User: The target is the anti-sigma regulatory factor (Ser/Thr protein kinase) from Actinoplanes, possibly one domain of it. The binder is an antibody Fv, with H: for the heavy chain and L: for the light.
Target sequence: MTPEITRDFTRADLPTLRTEVERFGTAQGLVGVALYRFVAAVHELATNAIRHGGGAGHLHLRHSATGLRCRVTDHGPGFPAPGRDLTPPDRHALNGRGLWYVRNVATSLHITSDRSGTSVTVTMPG
Starting binder, heavy then light: VH: QVQLQESGPGLVAPSQSLSITCTVSGFSLTRAIINWVRQPPGKGLEWLGMILVNGGTRYNSALKSRLSISKDNSKSQVFLKMNSLHTDDTARYYCARTFGNGLSYWGQGTTLTVSS VL: DIVLTQSPASLSASVGETVTITCRASGNVYERLAWYQQKQGKSPQLLVYYAEFLLDGVPSRFSGSGSGTQYSLKINSLQPEDFGSYYCQHNTNGQTTFGGGTKLEIK

A model of the two together, with the target as the first chain:
Amino acid sequence: MTPEITRDFTRADLPTLRTEVERFGTAQGLVGVALYRFVAAVHELATNAIRHGGGAGHLHLRHSATGLRCRVTDHGPGFPAPGRDLTPPDRHALNGRGLWYVRNVATSLHITSDRSGTSVTVTMPG
Amino acid sequence: QVQLQESGPGLVAPSQSLSITCTVSGFSLTRAIINWVRQPPGKGLEWLGMILVNGGTRYNSALKSRLSISKDNSKSQVFLKMNSLHTDDTARYYCARTFGNGLSYWGQGTTLTVSS
Amino acid sequence: DIVLTQSPASLSASVGETVTITCRASGNVYERLAWYQQKQGKSPQLLVYYAEFLLDGVPSRFSGSGSGTQYSLKINSLQPEDFGSYYCQHNTNGQTTFGGGTKLEIK
């Protein structure tokens, strides 16, 4: 059975969410720097959704064949980007949303964004 | 226990305005996104708009000029106003709370009839 | 604006059958698609969000799938309580739109 986390969150949930994410990473065998990078990356996605996404987001975490997959979606105004599927991500669009750290530590990064919100999906080593 | 309850005038004449109140309990409006959806008798669902946690609003583009959504967090109430009513606005009006990209908790709805 | 077209508009099936309802979008909705069940005289109830995730408490005989412009709701081994209307919904480009519905009736 593949464990996963799914939940909505607001700014008030961030401390609890960080604890849940750390427990998830530990349960999947992450330790040391790998665990800290994973927790930091998910936290950056969550704070990005709060700051730029209208004050709320939705988190989905799971372990998959290719690593730890994290999706954060929000309901904010989105950001302009060339085409709706960013592969690879536009560097200026990522810098404008503060996703630099996540891009540098994730194995893969996929973003969709429009006026209904932004969805950021990452795969982390694990 | 999460609950949403709509209240409104029931019957309104054409060209008048509608005001419907959604009263919520079991959660705080400072942590929730609330949507308005209507359903004409025997027909499908039509999204009207939403109010975000931070108070930002979005509206159905076809109805935007006639709609206003606001809330009072301290009273646990969300308000829908619709101007220039037509008989086509006859429907059951729901408020519903967002979960993910869907609407997980709905009120029972309140019926509005627009009739001369 | 993106239009959702549900197929079929109505469907008759027996208890124990497996059925599939489809939702076709006029443009890419990027898996921002939800499914609802509505029984006569009741409020809609969310089944699936983000195309594939079951809301807690929804029976595992329901499943959602799809990407891009084509999405499906599958109901394995229909139960008496599954008859009613089903709607898909997207939220892209600042709009939320429902499909026209599929009425699932007992055969």
């Amino acid at each position: 059975m593949t464990p996963e986390i799914t939940r909505d969150f607001t700014r008030a949930d961030l401390p609890t969410l960080r604890t849940e994410v750390e427990r998830f990473g530990t349960a999947q065998g992450l330790v040391g720097v790998a665990l800290y990078r994973f927790v930091a990356a998910v936290h950056e996605l969550a704070t990005n959704a709060i700051r730029h996404g209208g004050g709320a987001g939705h988190l989905h975490l799971r372990h998959s064949a290719t690593g730890l997959r994290c999706r954060v979606t929000d309901h904010g105004p989105g950001f302009p980007a060339p085409g709706r599927d960013l592969t690879p991500p536009d560097r200026h669009a990522l810098n404008g949303r503060g996703l630099w750290y996540v891009r540098n530590v994730a194995t893969s990064l996929h973003i969709t964004s429009d006026r209904s919100g932004t969805s950021v999906t990452v795969t982390m080593p694990g | 226990q999460v609950q949403l309850q709509e209240s409104g005038p029931g019957l309104v004449a054409p060209s008048q305005s509608l005001s419907i109140t959604c009263t919520v309990s079991g959660f705080s409006l400072t942590r929730a996104i609330i949507n308005w959806v209507r359903q004409p008798p025997g027909k499908g669902l039509e999204w009207l708009g939403m109010i975000l946690v931070n108070g930002g609003t979005r509206y159905n583009s076809a109805l935007k000029s006639r709609l206003s959504i606001s809330k009072d967090n301290s009273k646990s109430q969300v308000f829908l106003k619709m101007n220039s009513l037509h008989t086509d606005d006859t429907a059951r009006y729901y408020c519903a709370r967002t979960f993910g990209n869907g609407l997980s908790y709905w009120g029972q709805g309140t019926t509005l009839t627009v009739s001369s | 604006d993106i239009v959702l077209t549900q197929s079929p508009a109505s469907l008759s099936a027996s208890v124990g059958e497996t059925v599939t309802i489809t939702c076709r979008a006029s443009g890419n909705v990027y898996e921002r698609l939800a499914w609802y069940q509505q029984k006569q005289g009741k409020s809609p109830q969310l089944l699936v969000y983000y195309a594939e995730f079951l809301l807690d408490g929804v029976p595992s005989r329901f499943s959602g799938s799809g990407s891009g412009t084509q999405y499906s709701l599958k109901i394995n081994s229909l139960q008496p309580e599954d008859f009613g209307s089903y709607y898909c919904q997207h939220n892209t480009n600042g709009q939320t739109t429902f499909g026209g519905g599929t009425k699932l009736e007992i055969k």
Where does the binder sit?

Model: Residues are numbered sequentially along each chain as shown. Everything here, structures and outcomes alike, is computed by a prediction model; no experiment has checked it.

The modelled site combines strands and loops of the target. On the heavy chain, H:Arg31 in CDR-H1 forms a salt bridge with target Asp13, and H:Arg58 in CDR-H2 hydrogen-bonds to the backbone of target His75, Gly76 and Arg115. In CDR-H3, H:Phe99 lies against target Asp8 and His58. On the light chain, L:Tyr50 contacts target His58 and Thr73, L:Phe53 covers target His60, and the CDR-L3 backbone bonds to target Asp114 and Ser116. The surface offers acidic residues, histidines and exposed backbone.

User: Take H:L52V and H:G100K together. Does the pair hurt the binder's binding?

Model: Yes, the prediction is a large loss, so the working design stays as it was. H:Leu52, in CDR-H2, only grazes target Gly54 and His75. H:Gly100, in CDR-H3, uses its backbone to hydrogen-bond with target Asp8 and His75. With both swaps, the model finds no reliable placement for the binder. Lysine's bulk where glycine sat is a plausible cause, but the pair doesn't separate the two effects.

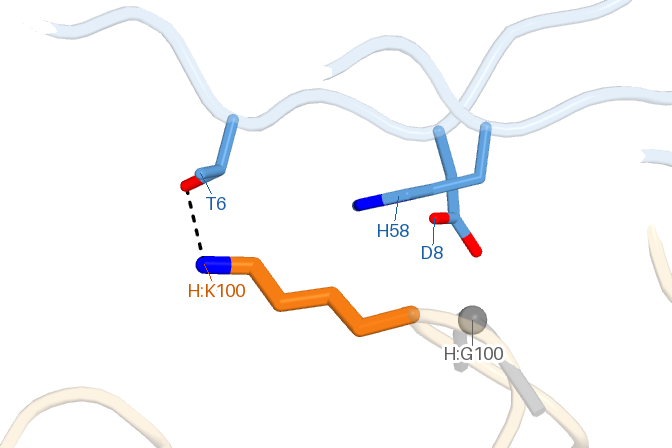
H:G100K near target Thr6, Asp8 and His58, with the old side chain in gray, the new one in orange and the target's residues in blue. In every panel, a dashed line is a polar contact in that particular model; the text follows the consensus of the predictions, so the two can differ.

User: Next, H:T98Y in CDR-H3. Is this variant a stronger binder than the working design?

Model: Yes, it is predicted to be stronger, and H:Tyr98 is carried forward. H:Thr98 has only loose contact with target Asp8 and His75; the tyrosine lies firmly against His75. H:Met50 and H:Leu52 now touch that histidine too, and H:Val53 contacts target Gly55. A larger aromatic side chain probably offers His75 more surface than threonine can.

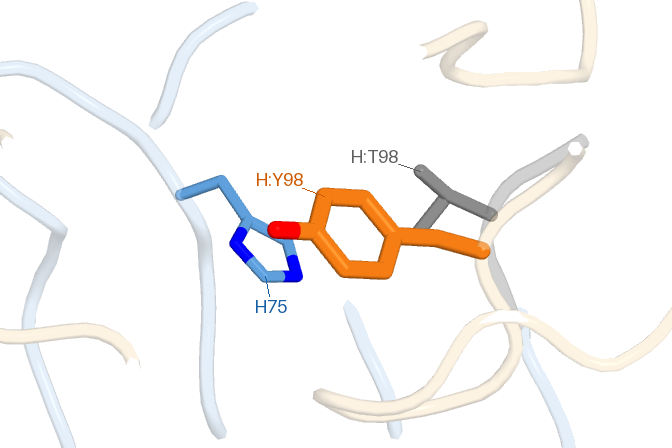
H:T98Y beside target His75.

User: Back to H:Gly100, now with H:G100L alone. Explain whether it gains or loses affinity compared with the working design.

Model: It loses affinity, by a wide margin in the prediction, and is not kept. In the working design, the backbone of H:Gly100 hydrogen-bonds to target Asp8, His58 and His75. With leucine, the model has no dependable pose to show. Glycine has no side chain, so leucine's added bulk may be what this close contact can't accommodate.

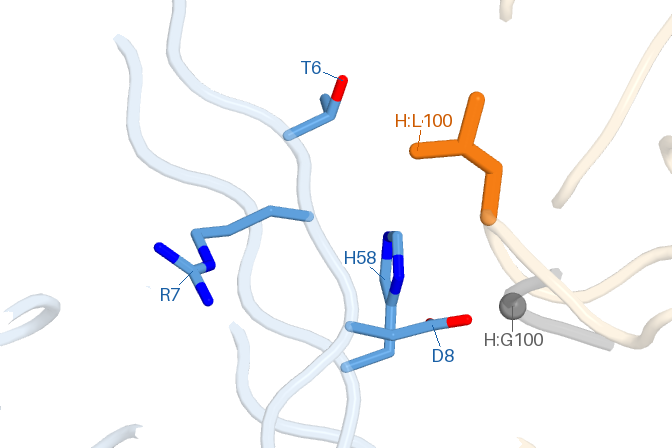
H:G100L near target Thr6, Arg7, Asp8 and His58.

User: Classify the effect of H:V53R, in CDR-H2, on interface affinity: enhancing, neutral or detrimental?

Model: Detrimental, and strongly so by prediction; H:Val53 stays. The valine rests against target Gly55, with small, uncharged Gly54 and Ala56 on either side. Once arginine replaces it, the modelled complex can't be placed with confidence. A long, charged side chain probably suits this small, uncharged patch poorly.

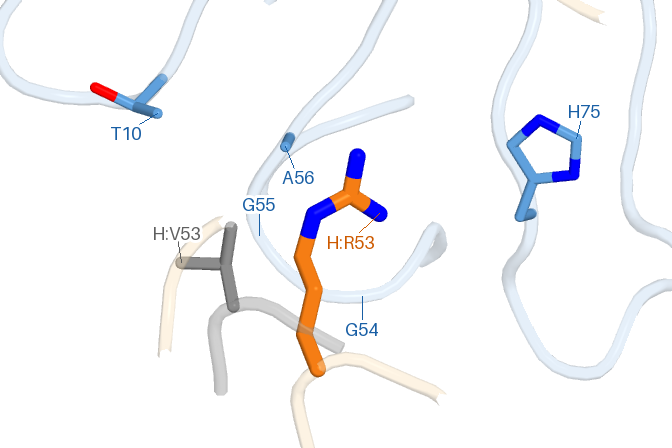
H:V53R near target Thr10, Gly54, Gly55, Ala56 and His75.

User: Hey, L:G94Y in CDR-L3: good idea or bad idea for binding?

Model: Bad idea; predicted binding drops sharply, and the working design keeps its glycine. L:Gly94 meets target Ser116 through a backbone hydrogen bond. With tyrosine there, no trustworthy arrangement emerges from the model. The likely problem is size: a large ring now has to fit where there was no side chain at all.

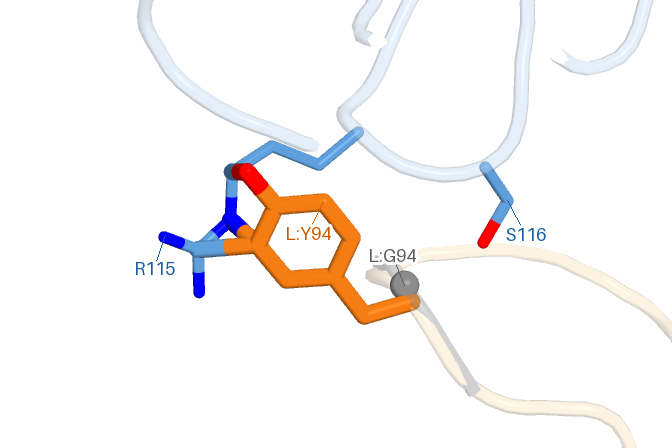
L:G94Y near target Arg115 and Ser116.

User: Now L:F53L in CDR-L2. Does it hurt the binder's binding?

Model: No, it is predicted to help, so L:Leu53 joins H:Tyr98 in the working design. The phenylalanine lies against target His60, and the leucine does the same. The listed contacts therefore don't explain the gain. They show only that a smaller, non-aromatic hydrophobic side chain can still cover this histidine.

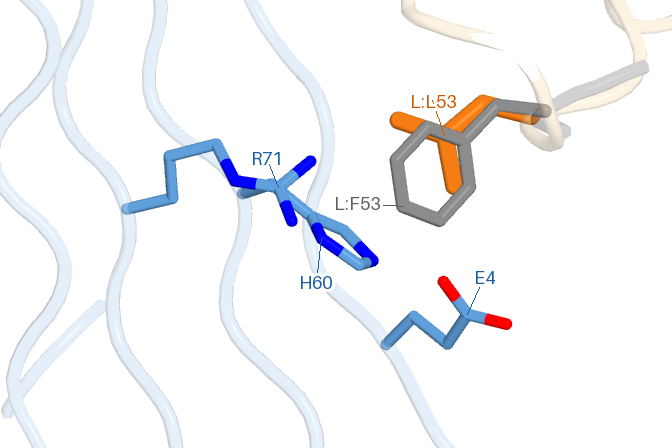
L:F53L near target Glu4, His60 and Arg71.

User: Two CDR-H3 swaps together: H:Y98I and H:N101Y. Is this variant a stronger binder than the working design?

Model: Yes, stronger by prediction, and both swaps are carried forward. H:Ile98 keeps the contact with target His75 that H:Tyr98 made. The bigger change is at 101: the asparagine only brushes His75, while the tyrosine lies against target Thr73 and His75 and hydrogen-bonds to the backbone of Asp74 and Thr118. Elsewhere, H:Arg31 gains a hydrogen bond to target Thr10 and H:Arg58 reaches Ser116, though H:Gly100 loses its bond to Asp8. Tyrosine's size and polar hydroxyl fit these new contacts, but the pair alone can't say which swap matters.

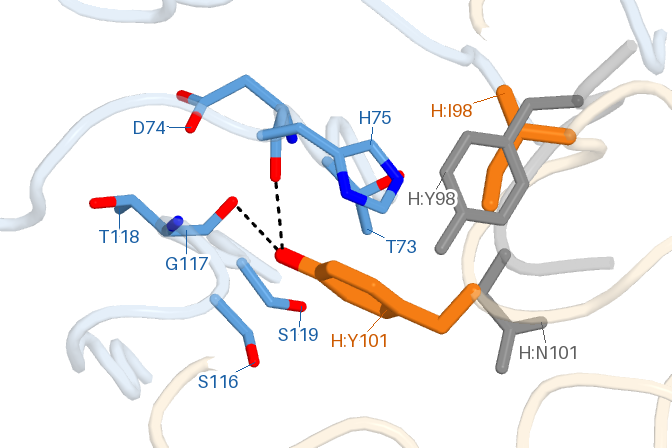
H:Y98I and H:N101Y near target Thr73, Asp74, His75, Ser116, Gly117, Thr118 and Ser119.

User: Try H:V53D with H:I98V. Explain whether the pair gains or loses affinity compared with the working design.

Model: It loses affinity in the prediction, a plain drop, so neither swap is kept. At 53, valine and aspartate alike have only slight contact with target Gly54 and Ala56. At 98, the shorter valine loosens the isoleucine's hold on target His75. H:Arg97 also loses its salt bridge with target Asp8, and H:Gly100 its backbone bond to His75, while H:Tyr101 and L:Arg32 each gain a hydrogen bond to Ser119. Less hydrophobic surface on His75 may contribute, but the two swaps can't be told apart.

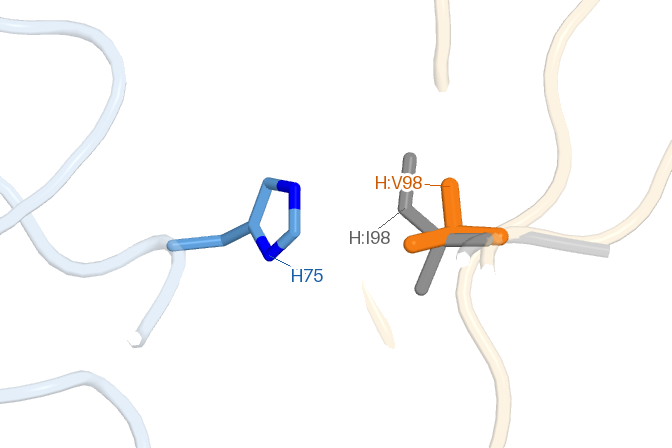
H:I98V beside target His75.

User: Classify the effect of H:L52N, in CDR-H2, on interface affinity: enhancing, neutral or detrimental?

Model: Neutral, as predicted, and the working design keeps H:Leu52. The leucine has only light contact with target His75. The asparagine's side chain hydrogen-bonds to that residue's backbone, and neighboring H:Val53 moves into contact with target Ala56. One possible reading is that the new polar contact is offset by the loss of a hydrophobic side chain.

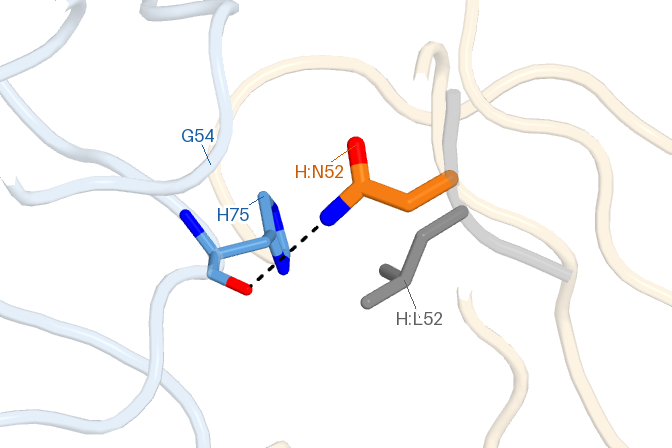
H:L52N near target Gly54 and His75.

User: Hey, L:Y30N in CDR-L1: good idea or bad idea for binding?

Model: Neither, really; predicted binding holds steady, and L:Tyr30 stays. The tyrosine lies against target Thr112, and the smaller asparagine still does. That shared contact fits the flat result and suggests that an aromatic ring isn't essential here.

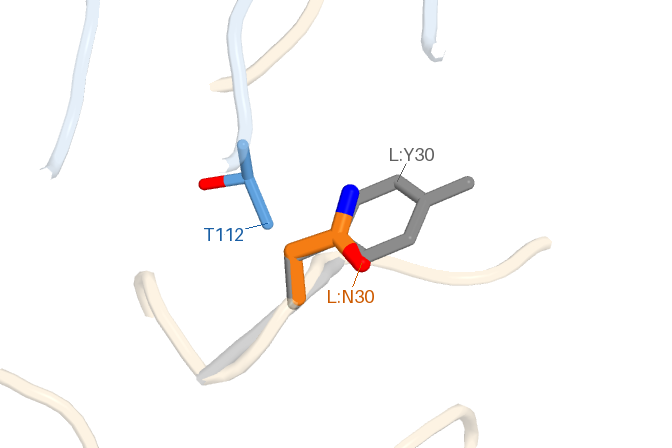
L:Y30N beside target Thr112.

User: H:Y101G removes the whole side chain at a CDR-H3 position changed earlier. Does it hurt the binder's binding?

Model: Yes, it is predicted to hurt binding, a plain loss, and H:Tyr101 remains. The tyrosine's contacts with target Thr73 and His75 vanish, as do its hydrogen bonds to the backbone of Asp74 and Thr118. H:Arg31, H:Arg58 and H:Arg97 each lose a polar contact as well. H:Phe99 and H:Gly100 pick up contacts with target Asp8, apparently without making up the difference. Glycine has no side chain with which to replace what tyrosine supplied.

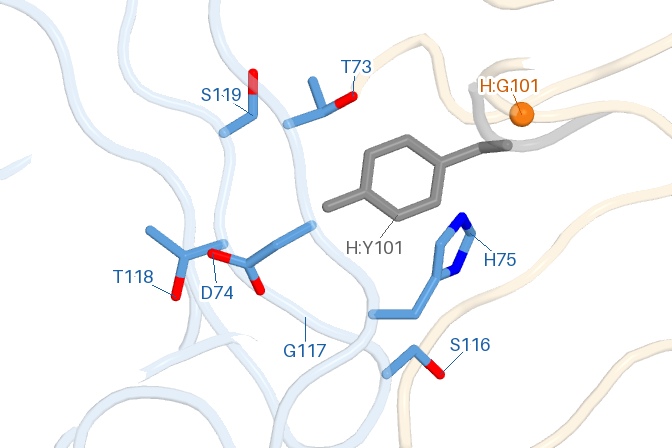
H:Y101G near target Thr73, Asp74, His75, Ser116, Gly117, Thr118 and Ser119.

User: And H:Y101N, which restores the original asparagine while H:Ile98 stays? Is it a stronger binder than the working design?

Model: No, it is predicted to be much weaker, so the tyrosine stays. H:Asn101 again has only a faint contact with target His75, and the bonds to the backbone of Asp74 and Thr118 are gone. H:Arg58 also loses its contacts with Ser116. This isolates position 101: with H:Ile98 in place, the prediction depends heavily on the tyrosine. Asparagine is polar but smaller and has no ring, which may be why it can't stand in. The contacts don't show why it fares worse than glycine.

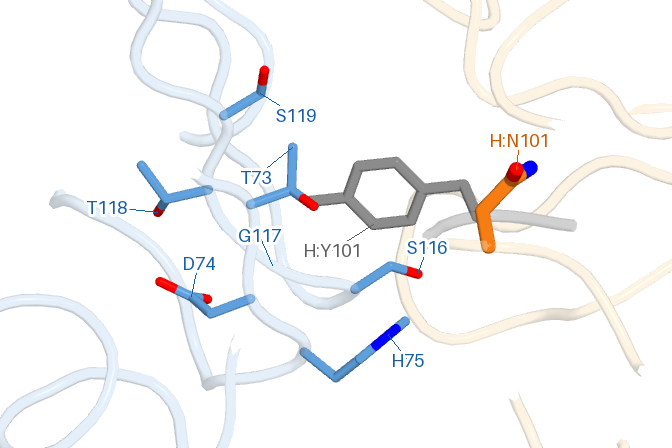
H:Y101N near target Thr73, Asp74, His75, Ser116, Gly117, Thr118 and Ser119.

User: Explain whether H:F99M, in CDR-H3, gains or loses affinity compared with the working design.

Model: Neither; affinity is conserved in the prediction, and H:Phe99 is retained. The phenylalanine lies against target Thr6 and His58, and the methionine covers the same two residues. H:Gly100 does lose its backbone bond to His58, with no clear predicted cost. Both side chains are large and hydrophobic, which may be enough here.

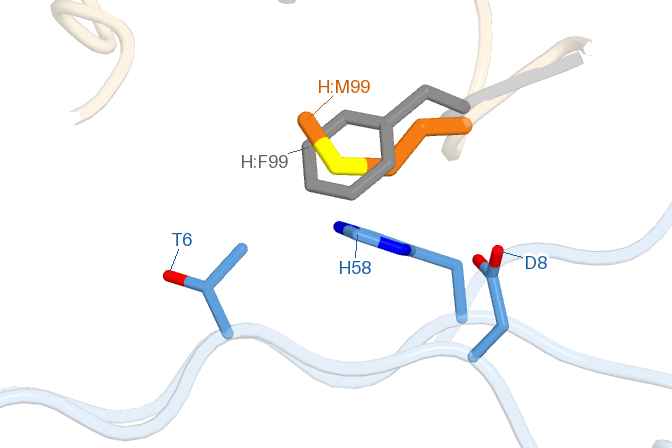
H:F99M near target Thr6, Asp8 and His58.

User: Combine H:Y101N with L:T92S, the latter in CDR-L3. Enhancing, neutral or detrimental for interface affinity?

Model: Detrimental, with a large predicted loss; neither swap is adopted. H:Asn101 gives up the tyrosine's contacts, just as it does alone. L:Ser92 keeps the backbone bond to target Ser116 that L:Thr92 makes, and adds a hydrogen bond to Asp114. Since H:Y101N is already very costly by itself, the loss probably owes much to it. The serine doesn't rescue the design, and its own effect remains unknown.

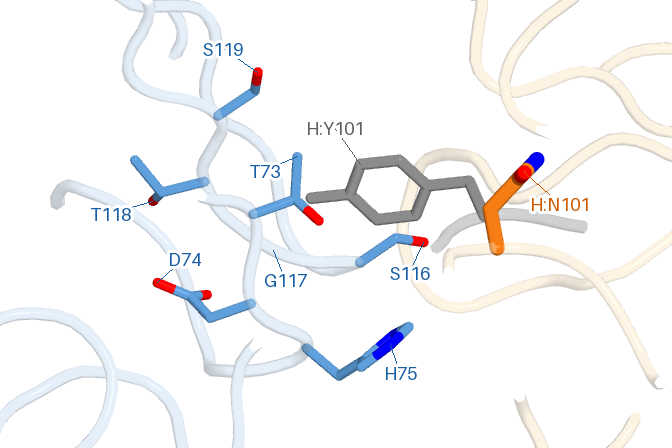
H:Y101N, from the paired design, near target Thr73, Asp74, His75, Ser116, Gly117, Thr118 and Ser119.

User: Hey, H:G100A plus L:Y50M: good idea or bad idea for binding?

Model: Bad idea; binding drops heavily in the prediction, and both original residues stay. H:Gly100 makes backbone hydrogen bonds to target His58 and His75; H:Ala100 instead rests against His58, without those bonds. In CDR-L2, L:Tyr50 touches target Arg71, Thr73 and Ser119 and hydrogen-bonds to Ser119, whereas L:Met50 keeps only Arg71. Methionine has no hydroxyl to replace tyrosine's, a plausible part of the loss, but the pair leaves the blame undivided.

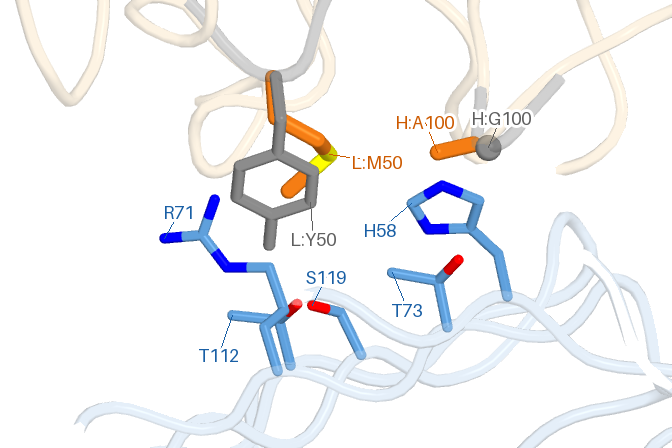
H:G100A and L:Y50M near target His58, Arg71, Thr73, Thr112 and Ser119.

User: L:R32T in CDR-L1. Does it hurt the binder's binding?

Model: Yes, a large loss is predicted, and L:Arg32 stays. The arginine forms a salt bridge with target Asp114 and hydrogen-bonds to Thr112 and to the backbone of Thr112 and Gly117. The threonine makes no lasting contact with the target. H:Arg97 also loses its salt bridge with Asp8. Threonine is short and uncharged, so it can't replace the arginine's charge pairing with Asp114.

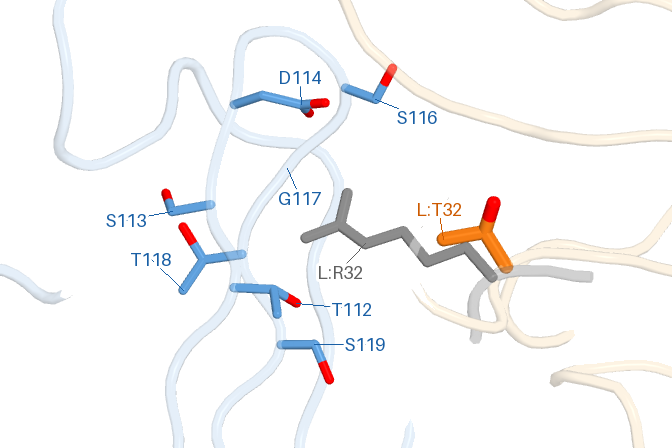
L:R32T near target Thr112, Ser113, Asp114, Ser116, Gly117, Thr118 and Ser119.

User: Which design is the overall best, then?

Model: The one carrying H:Y98I and H:N101Y on top of L:F53L. Against the start, it differs by H:T98I, H:N101Y and L:F53L, and it is predicted to bind far better.
Best design, heavy then light: VH: QVQLQESGPGLVAPSQSLSITCTVSGFSLTRAIINWVRQPPGKGLEWLGMILVNGGTRYNSALKSRLSISKDNSKSQVFLKMNSLHTDDTARYYCARIFGYGLSYWGQGTTLTVSS VL: DIVLTQSPASLSASVGETVTITCRASGNVYERLAWYQQKQGKSPQLLVYYAELLLDGVPSRFSGSGSGTQYSLKINSLQPEDFGSYYCQHNTNGQTTFGGGTKLEIK

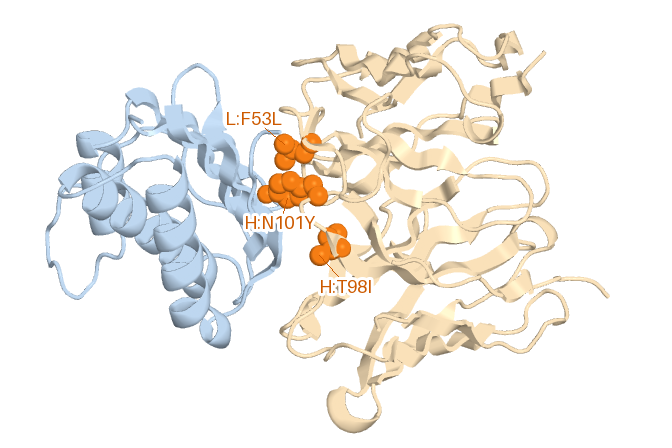
The whole final complex, with the target in pale blue, the binder in pale orange and the side chains that differ from the start as orange spheres.

User: So what does this target want from a binder?

Model: The predictions favor a tyrosine at H:101, reaching target Thr73, His75 and the backbone of Asp74 and Thr118; glycine and asparagine both fall short. They also favor an arginine at L:32 to pair with target Asp114. At H:98, a sizeable hydrophobic or aromatic side chain against target His75 looks best. Tyrosine improves on threonine there, though isoleucine and valine were tried only alongside other swaps.

Glycine looks valuable at H:100 and L:94, where the backbone does the bonding. Leucine at H:100 and tyrosine at L:94 are each very costly alone; lysine and alanine at H:100 also do badly, but in pairs. At H:53, small and uncharged is the safer choice: arginine is very costly, while the evidence against aspartate is confounded. L:Tyr50 is worth keeping, with similar doubt.

Other positions are more forgiving. H:99 accepts phenylalanine or methionine, H:52 leucine or asparagine, and L:30 tyrosine or asparagine, while L:53 favors leucine over phenylalanine against target His60.

Charge pairing also recurs in the final model: H:Arg31 with target Asp13, H:Arg97 with Asp8, and L:Glu52 with Arg62 and Arg69. H:Arg58 adds hydrogen bonds to the target's backbone. None of these four is swapped here, so their importance is inferred from contacts alone. Overall, the predictions favor matching those charges, covering the histidines, and avoiding bulk where glycine lets the backbone come close.